The target is a flavodoxin-like domain-containing protein from Bacillota.

Target sequence: MRVLIMHSGEGKIADLAQSLQRSFEKEGSRADLVSAAEGSTPISSAPYDLVCLLSSFSGLFKPKVPVEIDNILKRCTRLEGKKGAAFVPAKLGSTKALRLLMSLMERQGMIVDYFSTLSSPADAQSAAQRLASTAR

Starting minibinder sequence: DDLENDPESREFARKLLEKVEELIEELGLDPDEYELEIDYFRLRDGRPGVVIRVISRETGFPLAYLLMFDDRMYYRVYLDGGRFTRRDN

Computed backbone of the complex, before any changes:
Amino acid sequence: MRVLIMHSGEGKIADLAQSLQRSFEKEGSRADLVSAAEGSTPISSAPYDLVCLLSSFSGLFKPKVPVEIDNILKRCTRLEGKKGAAFVPAKLGSTKALRLLMSLMERQGMIVDYFSTLSSPADAQSAAQRLASTAR
Amino acid sequence: DDLENDPESREFARKLLEKVEELIEELGLDPDEYELEIDYFRLRDGRPGVVIRVISRETGFPLAYLLMFDDRMYYRVYLDGGRFTRRDN
């Protein structure tokens, strides 16, 4: 399986994205990592079987994700019908933030196969194992 | 733009609601276990889309979602940590 991992580019979420990349590779997949905070180069999703989106957020009841998340989705082509997975950090407010992130993906026509909060490399490994087992 | 009054979007919502009712019956969900969220949107090229989410009242996470655009319907049911358990049609 080929996986594209896109992340908001800050602190813990970037570390978790790297953990997710390593976890997919441990499961026998190839995973490319792209920071939403870097570059403006167009991204084709066509080579990938799965697109993962990891974002930090702020706020509890009306969470916001970094504008870079919206921008990286606009940089992507061929997202309609593409399988996706959504992740946010595990903290207060994460439930609504995750629903927001999924909504942004759904509005691109993506099909969200998986969502989770992440707090550790073990969470990333669990997600990769589950996603790799359903990709067969 | 008022997509809730758009005939195509209303037809999508109608079809999605029929499928939602089937899924709720198949899953054995009581009305007090979930709430529905309906979102109307446009794709980048202006085509209408509709998504309906079945949200757990207990956790606030999606139990299922259903998406329709281009007369294609996709759905996912999430039963264990956000892993889907049903294929789209």
């Amino acid at each position: 399986m080929r996986v594209l991992i896109m992340h908001s580019g800050e602190g813990k979420i970037a570390d978790l994205a790297q953990s997710l990349q390593r976890s997919f590779e441990k499961e026998g997949s190839r995973a490319d990592l792209v920071s939403a905070a870097e570059g403006s180069t167009p991204i084709s999703s066509a080579p990938y079987d799965l697109v993962c989106l990891l974002s930090s957020f702020s706020g509890l009841f009306k969470p916001k994700v970094p504008v870079e998340i919206d921008n990286i989705l606009k940089r992507c082509t061929r997202l309609e019908g593409k399988k996706g997975a959504a992740f946010v950090p595990a903290k207060l407010g994460s439930t609504k933030a995750l629903r927001l992130l999924m909504s942004l993906m759904e509005r691109q026509g993506m099909i969200v196969d998986y969502f989770s909060t992440l707090s550790s490399p073990a969470d990333a490994q669990s997600a990769a194992q589950r996603l790799a087992s359903t990709a067969r | 733009d008022d997509l809730e009054n758009d005939p195509e979007s209303r037809e999508f919502a109608r079809k999605l609601l029929e499928k939602v009712e089937e899924l709720i019956e198949e899953l054995g969900l009581d009305p007090d276990e979930y709430e529905l969220e309906i979102d109307y949107f446009r794709l980048r090229d202006g085509r209408p889309g509709v998504v309906i989410r079945v949200i757990s009242r207990e956790t606030g996470f999606p139990l299922a979602y259903l998406l329709m655009f281009d007369d294609r319907m996709y759905y996912r049911v999430y039963l264990d940590g956000g892993r889907f358990t049903r294929r789209d049609n």

All structures and outcomes described here are computed predictions, and none has been tested experimentally.

## Variant 1

The binder first receives Arg44Lys+Tyr74Val+Phe84Pro, and the predicted effect is positive relative to the starting design. In its loop, Lys44 keeps the arginine's hydrogen bonds to the backbone of target Leu73, Lys74 and Cys76 but loses the bond to target Gln108. These backbone groups lie at the end of a helix, where exposed carbonyls generally suit a positive side chain.

On the fourth strand, Val74 gives up the tyrosine's packing against target Ile111, which binder Tyr75 and Val77 now touch. In the following loop, Pro84 loses the phenylalanine's contacts with target Asp113 and Thr134. Since the replaced residues mostly shed contacts, the gain has no obvious explanation, and no single replacement can be credited. This variant becomes the working design.

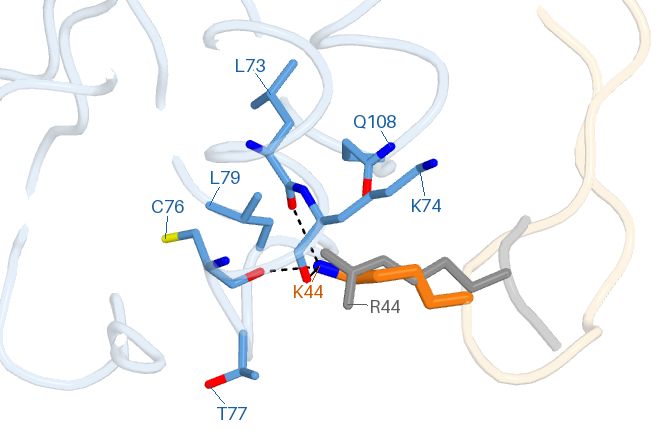
Arg44Lys beside target Leu73, Lys74, Cys76, Thr77, Leu79 and Gln108, with the old side chain in gray, the new one in orange and target residues in blue. These views use one predicted model apiece and draw its polar contacts as dashes; only those that persist from model to model count as bonds in the text.

## Variant 2

Tyr65Asn, on the binder's third strand, is predicted to be beneficial. The tyrosine lies against target Glu106 and hydrogen bonds to the backbone of target Met110 and Val112. The shorter asparagine trades these for a hydrogen bond to Glu106.

Nearby packing shifts as well: binder Val74 takes over from Tyr75 and Val77 against target Ile111, and binder Pro62 regains a contact with target Phe115. A compact amide may suit the charged glutamate while letting the sheet settle more comfortably. Asn65 joins the working design.

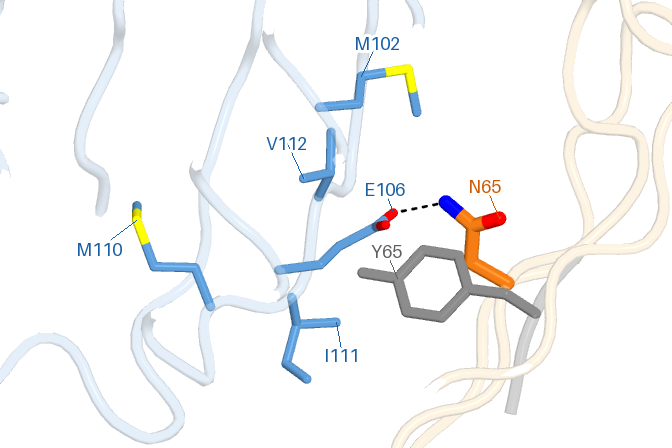
Tyr65Asn with target Met102, Glu106, Met110, Ile111 and Val112.

## Variant 3

Thr85Val is predicted to be neutral. Neither side chain at this binder loop position makes a lasting contact with the target, so exchanging a hydroxyl for a methyl group probably matters little to the interface. The working design keeps Thr85.

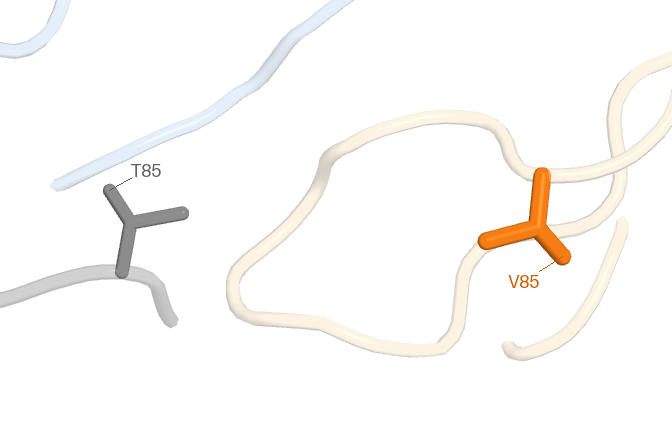
Thr85Val, with the old binder superimposed on the new pose and no target residue near enough to draw.

## Variant 4

With Glu37Arg on the first strand, predicted binding is weaker. Binder Glu37 forms a salt bridge with target Arg99, whereas the new arginine finds no stable partner. Binder Leu43 also loses its packing, and binder Arg53 its hydrogen bond to target Ser103. The likely cause is the charge reversal, which removes an attraction and places a positive group near another. Glu37 stays.

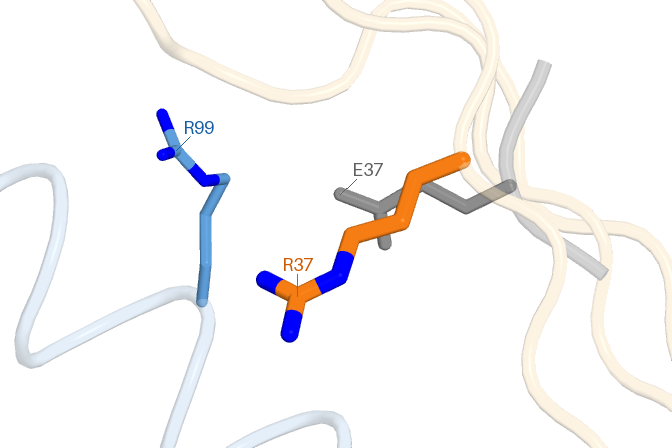
Glu37Arg and target Arg99.

## Variant 5

The loop replacement Arg83Val is predicted to be tolerated, with no gain. Binder Arg83 has no consistent contact in the working design, while valine rests against target Tyr114 and Arg130. Added contact evidently does not guarantee a better prediction, and the valine is not kept.

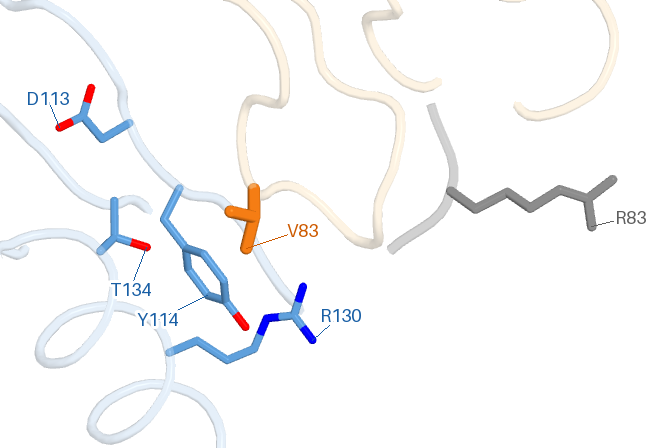
Arg83Val near target Asp113, Tyr114, Arg130 and Thr134, with the old binder overlaid on the new pose.

## Variant 6

Arg86Lys leaves predicted binding about the same. Near the binder's C terminus, the arginine does not engage the target, and lysine only grazes target Thr134. A salt bridge appears between binder Arg47 and target Glu80 without evident benefit. The working design is unchanged.

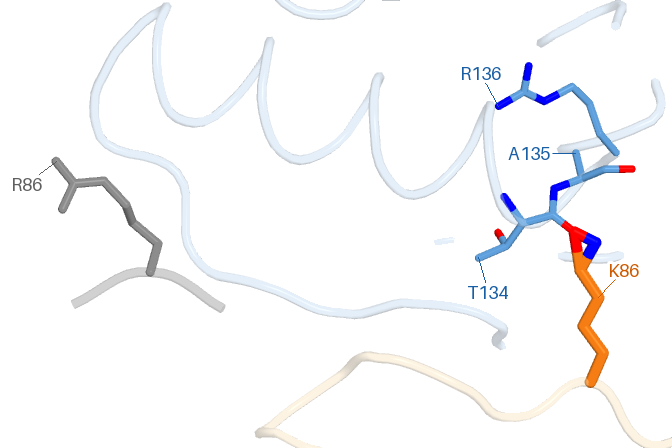
Arg86Lys near target Thr134, Ala135 and Arg136, with the old binder overlaid on the new pose.

## Variant 7

At the same position, Arg86His is computed to be neutral. Histidine, like arginine, makes no persistent target contact. Because it is shorter and mostly uncharged, the result suggests that neither reach nor positive charge is needed here. Arg86 remains.

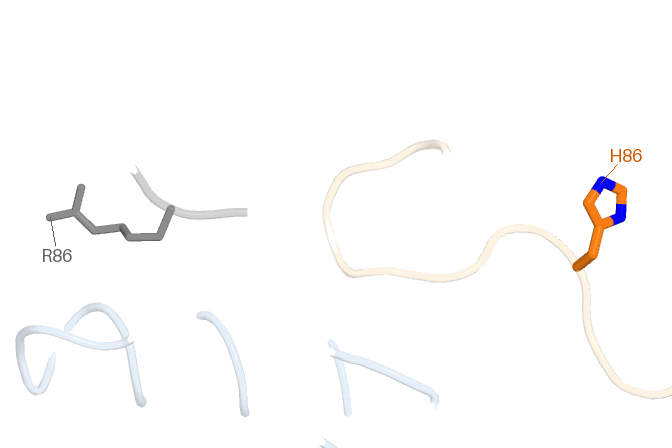
Arg86His, with the old binder superimposed on the new pose and no target residue within drawing range.

## Variant 8

The predicted effect of Leu67Met, on the third strand, is negligible. Both side chains lie against target Gly109. Glycine leaves its backbone accessible, and a flexible methionine apparently covers it about as well as a branched leucine. Leu67 is retained.

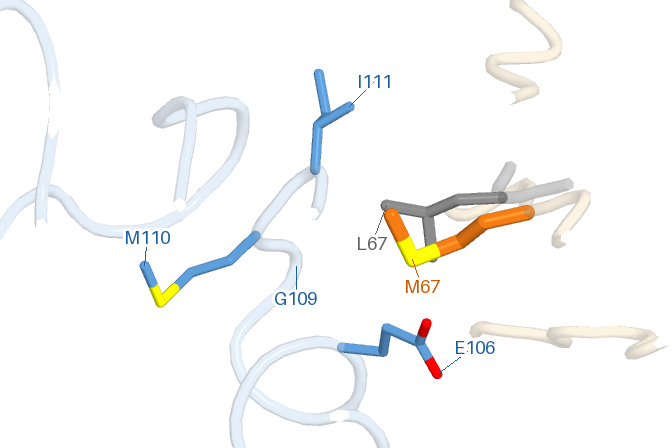
Leu67Met with target Glu106, Gly109, Met110 and Ile111.

## Variant 9

Asp32Ser+Phe61Leu+Leu67Arg is predicted to be neutral overall. Binder loop position 32 makes no regular target contact with either residue. In another loop, Leu61 keeps the phenylalanine's packing against target Thr95 and Phe115 but no longer reaches Leu98. Arg67 replaces packing against target Gly109 with a hydrogen bond to its backbone.

Elsewhere, binder Asp39 gains a hydrogen bond to target Ser103, while binder Leu43 loses its packing. These changes may each be small or may cancel, and none of the replacements is adopted.

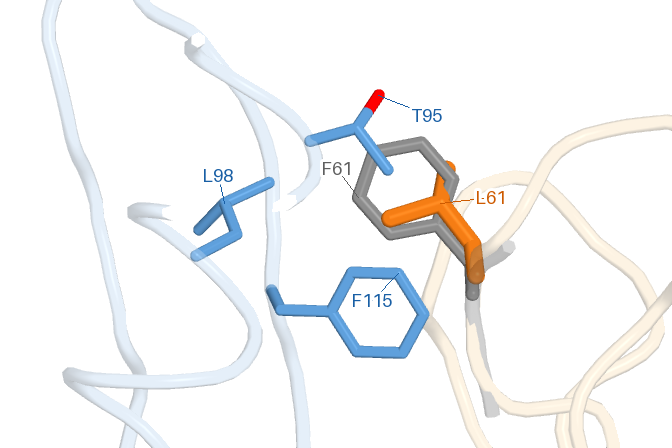
Phe61Leu with target Thr95, Leu98 and Phe115.

## Variant 10

Pro62Leu+Pro84Lys+Asp88Asn is predicted to be strongly deleterious. Binder Leu62 still touches target Met102 and Phe115, as the proline does, but its neighbor Phe61 loses contact with Phe115. Toward the binder's tail, Lys84 finds no partner and Asn88 only brushes target Tyr114.

Proline restricts the backbone, so Pro62 may hold its loop in a shape that presents Phe61 to the target. That remains an inference, since three positions change together. The variant is discarded.

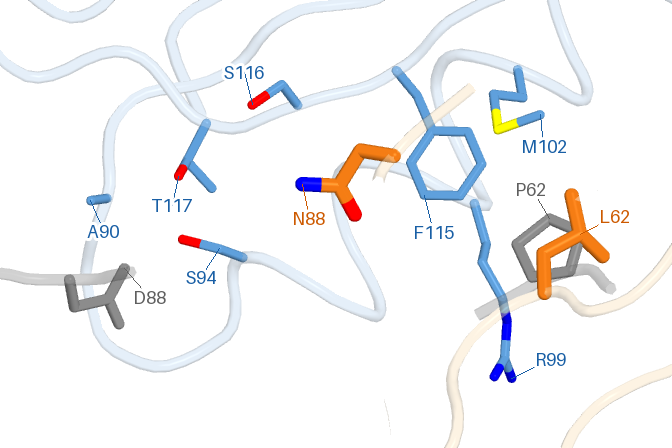
Pro62Leu and Asp88Asn with target Ala90, Ser94, Arg99, Met102, Phe115, Ser116 and Thr117.

## Variant 11

For Arg47Lys+Phe61Leu+Arg86Ile, predicted binding is essentially unchanged. On the second strand, Lys47 loses the arginine's marginal contact with target Glu80, and binder Ile86 stays unengaged. Leu61 again holds target Thr95 and Phe115 while missing Leu98. Its presence in a second neutral combination suggests that a nonaromatic hydrophobic residue can serve on this patch. The working design stays as it is.

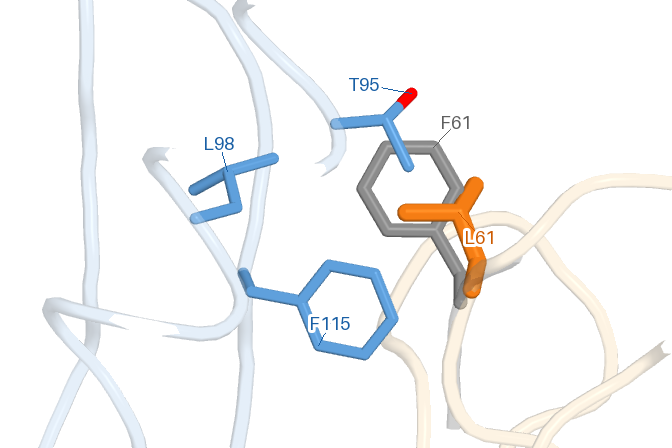
Phe61Leu in this variant, beside target Thr95, Leu98 and Phe115.

## Variant 12

Glu37Ile+Ala64Leu+Asp88Val is computed to be unfavorable. Binder Ile37 only skims target Arg99 and cannot form the glutamate's salt bridge. Binder positions 64, on the third strand, and 88, in the tail, have no lasting target contact before or after. The lost charge pair is the simplest explanation and agrees with Glu37Arg, although the other replacements could affect the binder's own structure. None is carried forward.

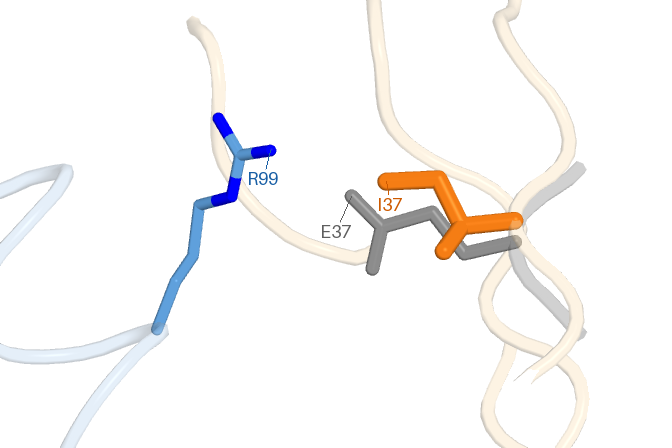
Glu37Ile and target Arg99.

## Variant 13

With Phe69Leu+Arg86Lys+Asp88Glu, the predicted effect is negative. On the third strand, binder Phe69 spans target Glu80 and Gly109, whereas leucine reaches only Glu80. Neither tail position engages the target, and Arg86Lys alone is neutral. This points tentatively to the loss of the broad aromatic ring over the target loops, though Asp88Glu cannot be excluded. The variant is set aside.

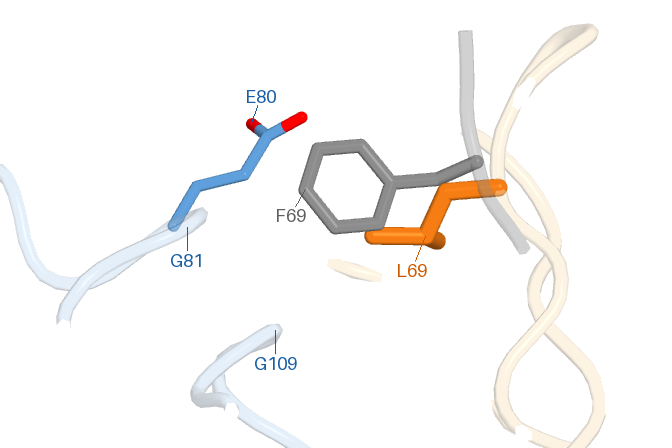
Phe69Leu with target Glu80, Gly81 and Gly109.

## Variant 14

Tyr78His+Arg83Lys+Arg86Glu is predicted to be damaging. On the fourth strand, binder Tyr78 both lies against target Phe115 and hydrogen bonds to the backbone of target Val112. Histidine touches target Asp113 and Phe115 but lacks that bond, plausibly because it is shorter.

Binder Lys83 also comes up against target Arg130, bringing like charges together, while Glu86 has no target partner. Either the missing bond or the repulsion could contribute. These replacements are dropped.

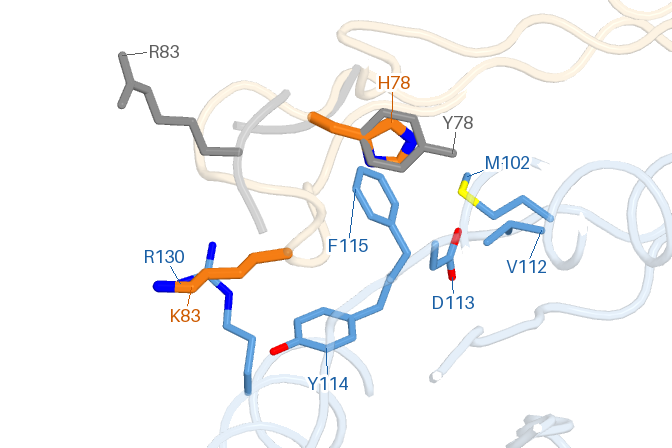
Tyr78His and Arg83Lys with target Met102, Val112, Asp113, Tyr114, Phe115 and Arg130.

## Variant 15

Thr59Ser+Phe61His+Leu67Phe gives weaker predicted binding. Binder loop residue 59 makes only a glancing contact with target Thr95 in either form. His61 touches target Thr95 and Phe115 and adds a hydrogen bond to Thr95, but loses Leu98. Binder Phe67 leans on target Ile111 instead of Gly109.

Leucine at position 61 also misses Leu98 and is tolerated, so histidine's polarity is a more plausible cause than that missing contact. The bulky ring at position 67 may share responsibility. The working design is unaltered.

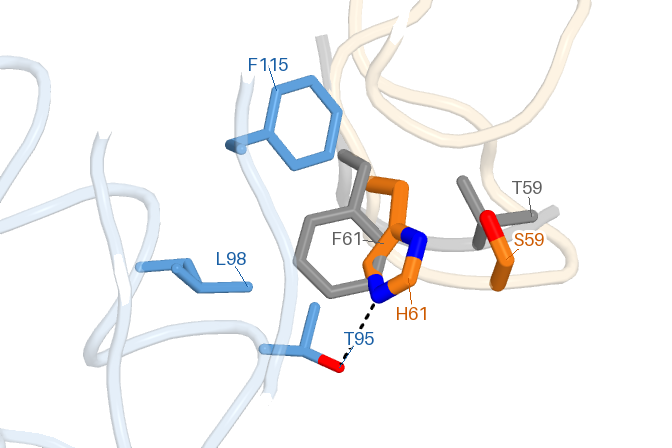
Phe61His and Thr59Ser with target Thr95, Leu98 and Phe115.

## Variant 16

On the first strand, Asp39Val is predicted to be deleterious. The binder's aspartate forms a salt bridge with target Arg107, whereas valine merely grazes target Ser103. Binder Leu43 loses its packing too, and new contacts, including binder Val51 against target Glu106, do not compensate. This single replacement suggests that the target helix prefers an acidic partner here, as it does opposite Arg99. Asp39 is kept.

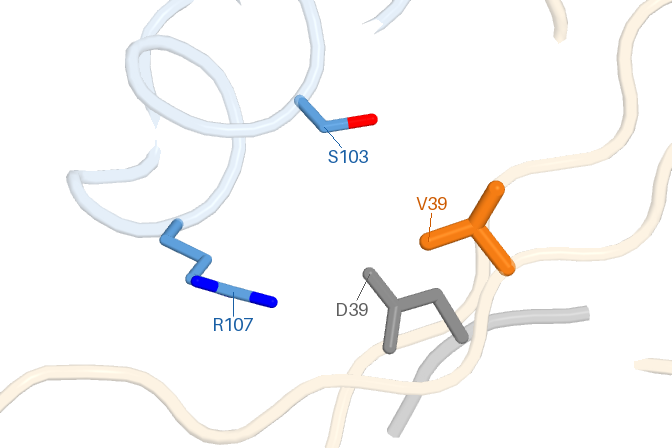
Asp39Val with target Ser103 and Arg107.

## Variant 17

For Tyr40Met+Phe61Gln+Arg76Met, the predicted effect is strongly negative. Binder position 40, on the first strand, has only slight contact with target Arg107 either way. Polar Gln61 hardly reaches target Thr95 and Phe115, giving up the phenylalanine's packing. On the fourth strand, Met76 preserves the arginine's contact with target Ile111 but loses its salt bridge to target Asp113.

Losing a hydrophobic anchor and a charge pair together could explain the size of the drop, but their shares cannot be separated. The variant is rejected.

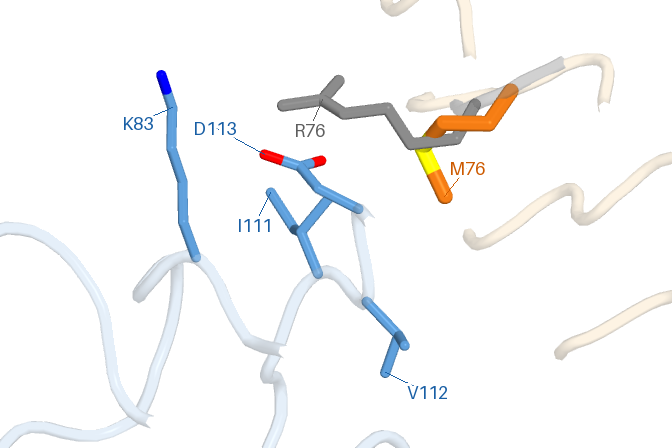
Arg76Met with target Lys83, Ile111, Val112 and Asp113.

## Variant 18

Glu37Lys+Pro62Tyr+Tyr78Asp is computed to be highly unfavorable. The binder cannot be placed reliably on the target, so its new contacts are unknown. In the working design, Glu37 pairs with target Arg99, Pro62 rests on target Met102 and Phe115, and Tyr78 engages target Val112 and Phe115. Reversing the charge, removing the loop's proline and exchanging a ring for a short acid plausibly disturbs all these sites. Nothing is carried forward.

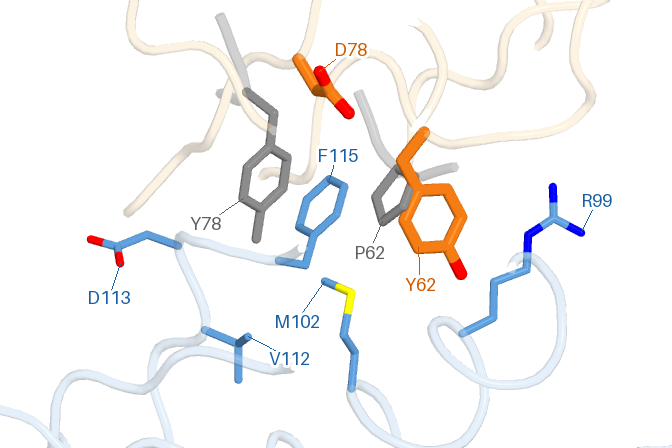
Pro62Tyr and Tyr78Asp with target Arg99, Met102, Val112, Asp113 and Phe115.

## The resulting design

The best design overall is variant 2, which carries Arg44Lys+Tyr65Asn+Tyr74Val+Phe84Pro. Its predicted binding is much stronger than that of the starting design, and its interface is modelled with confidence.

Final sequence: DDLENDPESREFARKLLEKVEELIEELGLDPDEYELEIDYFRLKDGRPGVVIRVISRETGFPLANLLMFDDRMVYRVYLDGGRPTRRDN

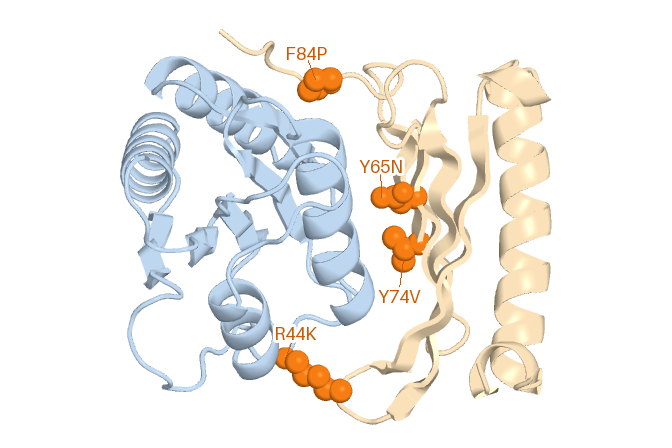
The whole final complex, with the target in pale blue, the binder in pale orange and side chains that differ from the start as orange spheres.

## What the target wants

The predictions favor a binder sheet whose charges complement the target. Acidic residues at binder positions 37 and 39, facing target Arg99 and Arg107, have direct support from single replacements. So does asparagine over tyrosine at position 65, facing target Glu106. With less direct support, the favored design pairs binder Arg76 with target Asp113 and points binder Lys44 at the backbone of a helix end. Binder Arg53 also pairs with target Glu106, but is never varied.

Around target Thr95, Leu98, Met102 and Phe115, the predictions favor a hydrophobic residue at binder position 61, either phenylalanine or leucine, along with proline at 62 and a tyrosine at 78 that reaches the backbone of target Val112. Over target Gly109, phenylalanine appears preferable at binder position 69, while 67 accepts leucine, methionine or, in combination, arginine. Most of these preferences come from combined replacements and are less certain.

The predictions argue against removing or reversing the first strand's negative charges, and more tentatively against polar residues at 61, bulky ones at 62 and shorter ones at 69 or 78. Single replacements at binder positions 83, 85 and 86 offer no predicted gain, even when they add contact with the target.